# Reading a binder against archease, change by change

Let's begin on the target's surface. The binder covers a patch of archease, from an Ignavibacteria bacterium, made of an exposed strand, a neighbouring helix and parts of nearby strands. It is a mixed surface: greasy side chains sit among acidic and basic ones. The binder is a small single-chain protein of 87 residues. All structures and all outcomes here were computed; nothing was measured.

Target sequence: MDNNTKYRFLEHTADIAVEVRGETLEELFNNSAQAWLEAVLGGDFVPYINDVKDVTLRELSSEELLVGFLSELNYLLFVHRWIPARVSGLTIEKDGDELLLIARLEGEEFSIERHSLKEEIKAVTFHNMNIVKQNNEFVTRIVFDI

Starting binder sequence: GSYELGRDAIVINLPPDVDYELMVEAARKHSSRRASIIVVSKRAGDDAYAKIEVRYPDEEVAEEVVEKIVEFFRERGIEVSVEYERQ

Folding the sequences together gives this model.
Amino acid sequence: MDNNTKYRFLEHTADIAVEVRGETLEELFNNSAQAWLEAVLGGDFVPYINDVKDVTLRELSSEELLVGFLSELNYLLFVHRWIPARVSGLTIEKDGDELLLIARLEGEEFSIERHSLKEEIKAVTFHNMNIVKQNNEFVTRIVFDI
Amino acid sequence: GSYELGRDAIVINLPPDVDYELMVEAARKHSSRRASIIVVSKRAGDDAYAKIEVRYPDEEVAEEVVEKIVEFFRERGIEVSVEYERQ
């Protein structure tokens, strides 16, 4: 398992499960994006960054925000055929009772000449997701439906 | 159950030379719960474009967000057009 300090894929019978960690909530989200990318394209993917896109989301909990964020990455790949290969900036701010996420994504167009899918993720789920802080780091489990 | 935004969107098309950071500011300022905003542009070439895409499970919420973003640009003298994308 690559990057075991950031995330670790778990055994699961039908779906892809990953445990993700980060010293900050923003790092947890970034490491979750890397886990998602590895799940869909594999650990040997080498990005050729040539484009930028920004995502803005508001939700009431960090769990909802994480599901929404990863769902937007999945949407960008599978609907727009654009690979969000690297998070170059990610902020999470409290605004009243809401959390505001702004993520700057660097990436490239998906091309069958350069890329092949390892998995098609149909949805990001809340199943067993509970972001907790333990020993000065955030930890959660993520399940991707395939 | 899981929450999904679906694949439909309302797209705001802007002149391709609009400042990208102004587009990001518009998205930040007029963001709303249950609507995701994606800012995209391609600055060079024959097929340059600039778009703000608002995704929604609730079309009425998305239309309100779109109206505010449209007004944000029109107050600044920037012409925009709106289209619905169904996936």

In the starting model, the binder's second strand paired with the target strand around Asp54 and Thr56. Tyr20, on the binder's first helix, reached Asp54, and Glu21 formed a salt bridge with the target's Arg104. Tyr3 met Phe126, while Glu53 and Arg55 faced the target helix carrying Glu72, Tyr75 and His80. This was our first parent. Every change below is in the binder.

## Ala27→Phe/Ile38→Met/Glu53→Gln

Bearing the Ala27→Phe/Ile38→Met/Glu53→Gln substitution, the binder was predicted to bind the target far less strongly, so the parent stayed. On the first helix, Phe27 gained packing on the target's Thr56. On the second strand, Met38 swapped Tyr75 for Val55 and kept Leu76. On the third strand, Gln53 kept a hydrogen bond to His80 but lost Tyr75. Losing contacts with Tyr75 may have hurt, though three changes came together and none can be singled out.

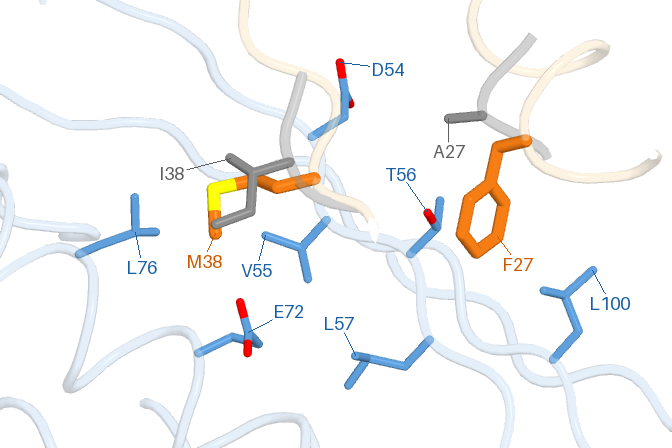
Ala27→Phe and Ile38→Met, with target residues including Thr56, Val55 and Leu76; old side chains are gray, new ones orange and the target's residues blue. Each close-up shows one of several predicted models, with close polar atoms joined by dashes; the text counts only contacts that most of the models share.

## Ala9→Pro/Glu21→Pro

Basically, Ala9→Pro/Glu21→Pro pushed predicted binding downward, and by a lot. The parent was kept. Residue 9, on the first strand, had only a slight contact with the target's Tyr75 before and after. Residue 21, on the first helix, lost its salt bridge with Arg104. Proline carries no charge to offer that arginine, and it tends to disturb helices, which probably contributed.

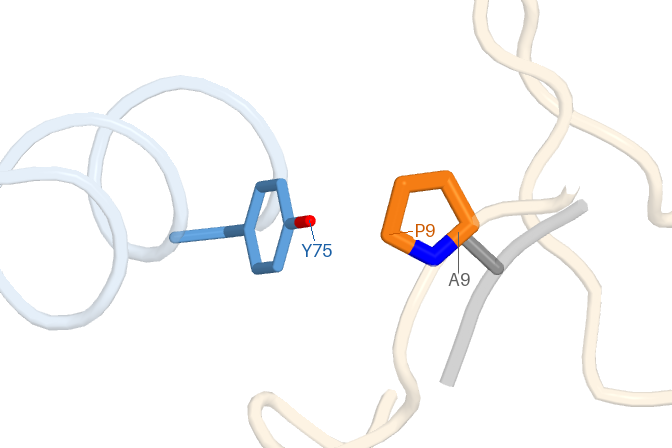
Ala9→Pro beside the target's Tyr75.

## Arg7→Glu/Val39→Thr

Interface quality for Arg7→Glu/Val39→Thr against the target: likely better than that of the parent. Both changes were carried forward. In its loop, residue 7 packed against the target's Val79 either way. On the second strand, Val39 had paired with Asp54 through its backbone; Thr39 instead packed on Lys53 and Val55 and hydrogen-bonded to Glu72. A polar side chain plausibly suits that charged neighbourhood, but the two changes were not separated.

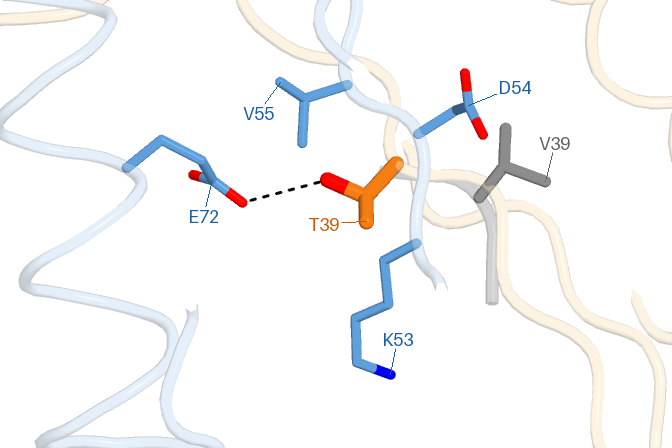
Val39→Thr, near the target's Lys53, Asp54, Val55 and Glu72.

## Glu21→Asp/Ile38→Lys

With Glu21→Asp/Ile38→Lys, the binder was expected to bind far less tightly, and the parent held. Asp21 preserved the salt bridge with the target's Arg104. On the second strand, Ile38 gave up its backbone pairing with Thr56, while Lys38 packed on Val55 and Leu76 and formed a salt bridge with Glu72. On paper that looks like a fair exchange, so the contacts don't explain the size of the drop.

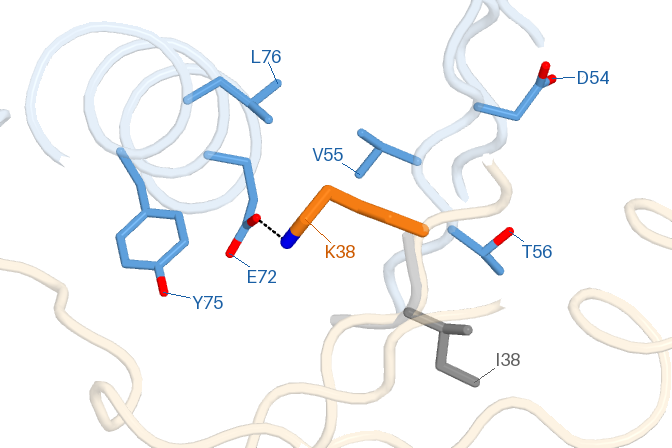
Ile38→Lys, with the target's Val55, Thr56, Glu72 and Leu76 among the residues drawn.

## Ser2→Lys/Tyr3→Phe/Ile37→Phe

Per the model, Ser2→Lys/Tyr3→Phe/Ile37→Phe probably impaired recognition of the target, and the parent remained. At the start of the chain, Ser2 had hydrogen-bonded to the target's Glu59; Lys2 made no steady contact. Phe3 kept Val67 and Phe126 and added Glu64 and Gly68. In its loop, Phe37 kept Leu57 and Glu72 and added Gly68. More packing did not bring a better prediction; the lost Glu59 bonds may be part of the reason.

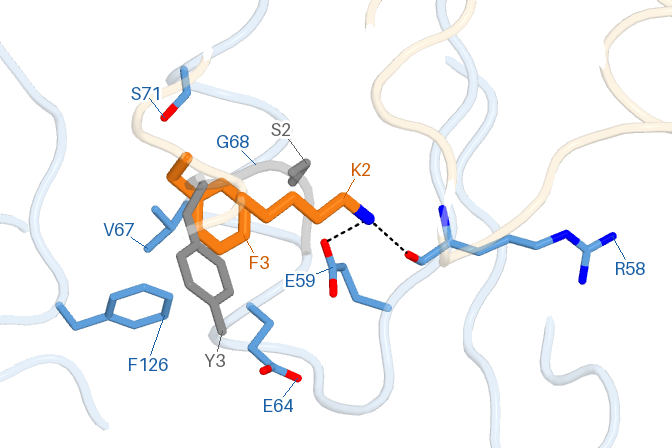
Ser2→Lys and Tyr3→Phe, near target residues including Glu59, Val67 and Phe126.

## Glu53→Thr

Bearing the Glu53→Thr substitution, the binder was predicted to bind the target less strongly. The parent stayed in place. Glu53, on the third strand, sat close to the target's Glu72, like charge near like charge, yet hydrogen-bonded to His80. Thr53 removed the awkward charge but had no steady contact with the target. The shorter side chain probably cost more by losing His80 than it saved.

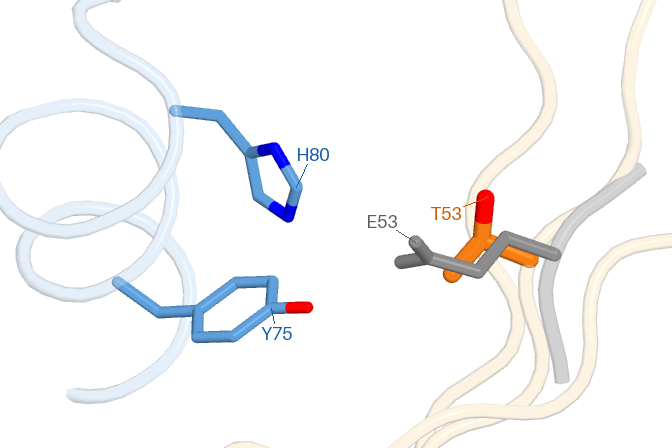
Glu53→Thr, with the target's Tyr75 and His80.

## Glu53→Trp

Basically, Glu53→Trp pushed predicted binding nowhere: it came out about level, and the parent kept its Glu53. Trp53 also escaped the like charge of the target's Glu72, but it held the hydrogen bond to His80 and packed against that residue too. A large aromatic side chain can apparently stand in for glutamate here.

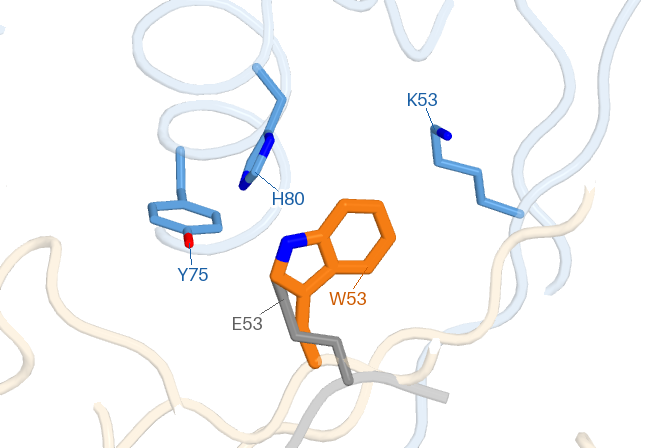
Glu53→Trp, with the target's Lys53, Tyr75 and His80.

## Glu7→Gly/Tyr20→Leu/Thr39→Ser

Interface quality for Glu7→Gly/Tyr20→Leu/Thr39→Ser against the target: likely far worse than that of the parent, which we kept. Gly7 lost its packing on Val79. Tyr20 had packed on Val52 and Asp54 and hydrogen-bonded to Asp54; Leu20 packed on Arg104 instead. Ser39 dropped the bond to Glu72 and kept only slight contacts. Leucine cannot hydrogen-bond through its side chain, a likely handicap beside Asp54, though the blame is shared.

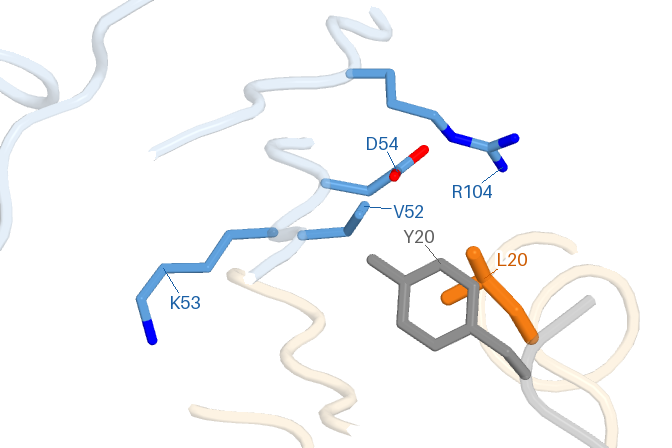
Tyr20→Leu, near the target's Val52, Lys53, Asp54 and Arg104.

## Ile37→Leu/Thr39→Ser/Phe72→Tyr

With Ile37→Leu/Thr39→Ser/Phe72→Tyr, the binder was expected to bind less tightly, leaving the parent unchanged. Leu37 packed on the target's Leu57 and Glu72, just as Ile37 had. Residue 72, on the second helix, had no steady target contact either way. Ser39 again lost the packing on Lys53 and Val55 and the bond to Glu72. That smaller side chain is the visible loss, but it was not tested alone.

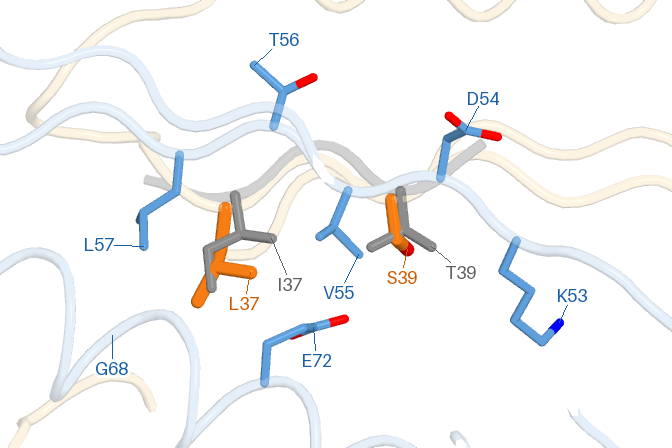
Ile37→Leu and Thr39→Ser, with the target's Lys53, Val55, Leu57 and Glu72 among the residues drawn.

## Tyr3→Arg

Per the model, Tyr3→Arg probably impaired recognition of the target, and the parent stood. Tyr3, in the loop near the start of the chain, had packed on Val67 and Phe126. Arg3 kept only a slight contact with Phe126, and neighbouring Ser2 lost its bonds to Glu59. A charged side chain was probably a poor replacement for an aromatic one against this greasy pair.

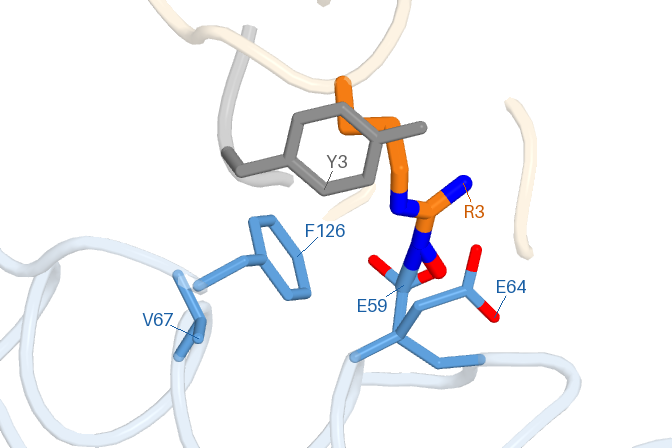
Tyr3→Arg, near the target's Glu59, Glu64, Val67 and Phe126.

## Tyr20→Phe/Ile38→Thr

Bearing the Tyr20→Phe/Ile38→Thr substitution, the binder was predicted to bind the target far less strongly, so the parent was retained. Phe20 still packed on Asp54, and also on Arg104, but its hydrogen bonds to Asp54 were gone. Thr38 packed on Lys53 and lost the backbone pairing with Thr56, which residue 37 picked up. Phenylalanine keeps the ring without the hydroxyl, so the missing polar group may matter; Thr38 clouds the reading.

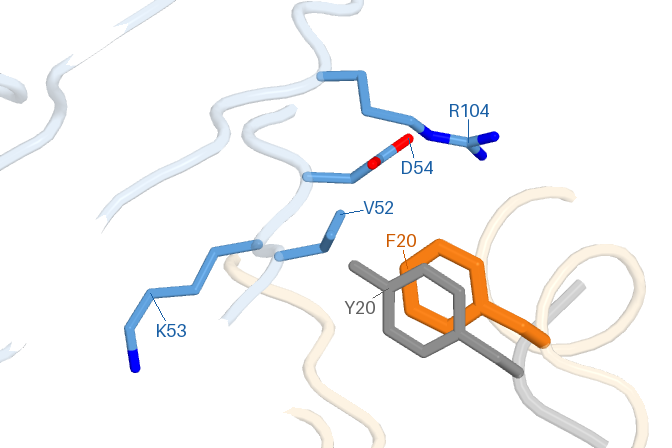
Tyr20→Phe, with the target's Val52, Lys53, Asp54 and Arg104.

## Ile37→Val

Basically, Ile37→Val pushed predicted binding upward, and Val37 joined the parent. The side chain still packed on the target's Glu72 but let go of Leu57. Elsewhere, the binder's Arg33 lost a salt bridge with Glu98. The contacts thinned out, so they don't explain the gain.

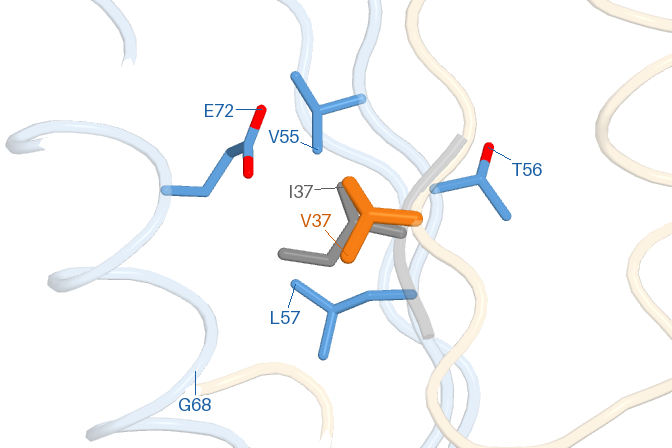
Ile37→Val, with the target's Val55, Thr56, Leu57, Gly68 and Glu72.

## Val37→Ala

Interface quality for Val37→Ala against the target: likely equal to that of the parent, where valine remained. Ala37 still packed on Glu72. Arg55 gained packing on that same glutamate, while Arg28 lost a salt bridge with Glu93. A small side chain seems to be enough in this loop.

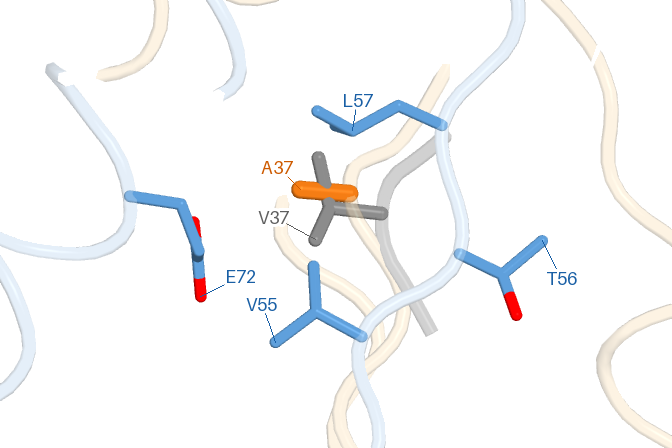
Val37→Ala, near the target's Val55, Thr56, Leu57 and Glu72.

## Tyr20→Leu/Ile38→Val

With Tyr20→Leu/Ile38→Val, the binder was expected to bind far less tightly, and the parent was untouched. Leu20 kept only slight contacts with Val52, Asp54 and Arg104, and no hydrogen bond to Asp54. Val38 lost the pairing with Thr56. Leucine's lack of a polar group again offers a plausible reason, with the second change still in the mix.

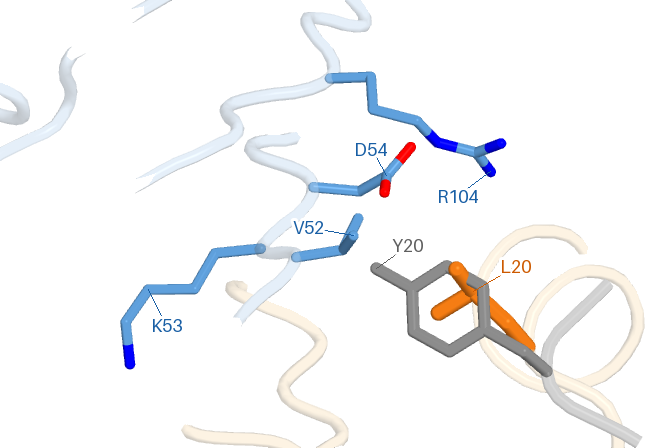
Tyr20→Leu, with the target's Val52, Lys53, Asp54 and Arg104.

## Tyr3→His/Val24→His

Per the model, Tyr3→His/Val24→His probably impaired recognition of the target badly, and the parent carried on. His3 kept Phe126 but lost Glu64 and Val67. On the first helix, His24 held Asp54 and added Ile102. The smaller, more polar ring at position 3 may have fitted the greasy contacts less well, but the pair was not split.

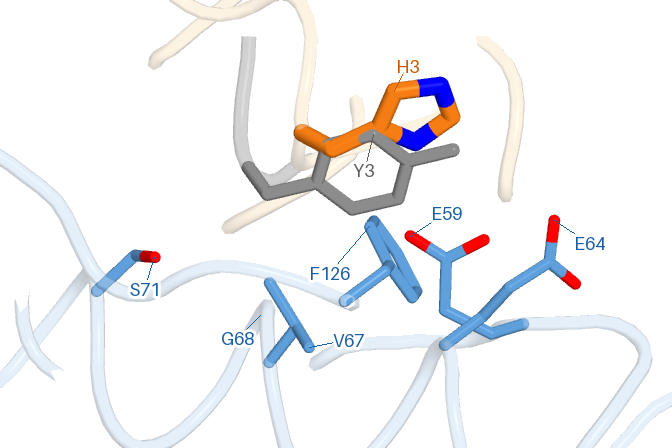
Tyr3→His, near target residues including Glu64, Val67 and Phe126.

## Val40→Ala/Lys42→Leu/Pro57→Ala

Bearing the Val40→Ala/Lys42→Leu/Pro57→Ala substitution, the binder was predicted to bind the target more strongly, and all three changes entered the parent. On the second strand, Ala40 kept its backbone pairing with Asp54. Position 42 went from a slight contact with Asp51 to backbone pairing with Val52. Residue 57, in a loop, had no steady target contact before or after. The extra pairing is a reasonable explanation, but the changes arrived together.

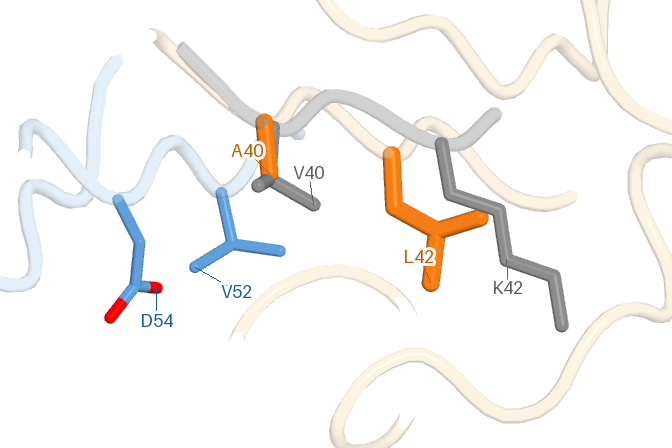
Val40→Ala and Lys42→Leu, with the target's Val52 and Asp54.

## The design we ended with

That last parent was the best overall, with predicted binding far stronger than the starting design's. It carries Glu7, Val37, Thr39, Ala40, Leu42 and Ala57.

Final binder sequence: GSYELGEDAIVINLPPDVDYELMVEAARKHSSRRASVITASLRAGDDAYAKIEVRYADEEVAEEVVEKIVEFFRERGIEVSVEYERQ

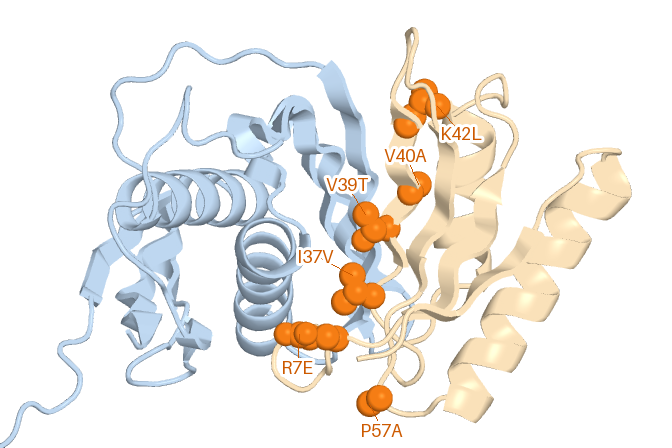
The whole final complex, target pale blue and binder pale orange, with side chains that differ from the start shown as orange spheres.

## What this target wants from a binder

The predictions favor a second strand that pairs with the target from Val52 to Thr56. Ile38 is the safest choice there: methionine, lysine, threonine and valine all appeared in combinations predicted to be much weaker, though never alone. Thr39 is favored over serine, again only from combined changes.

On the first helix, keep Tyr20, which both packs and hydrogen-bonds at Asp54. Phenylalanine and leucine lost those bonds in every combination tried. An acidic residue at 21 can meet Arg104, but keeping that salt bridge did not rescue a poor combination.

Position 3 favors tyrosine against Val67 and Phe126; arginine alone was predicted to be worse. Position 53 wants a side chain that reaches His80: glutamate and tryptophan were about level, while threonine fell short. Position 37 favors something small, with valine or alanine ahead of isoleucine.

Avoid proline in the first helix, and don't assume that more contacts mean a better prediction. Whether any of these designs really binds is still unknown.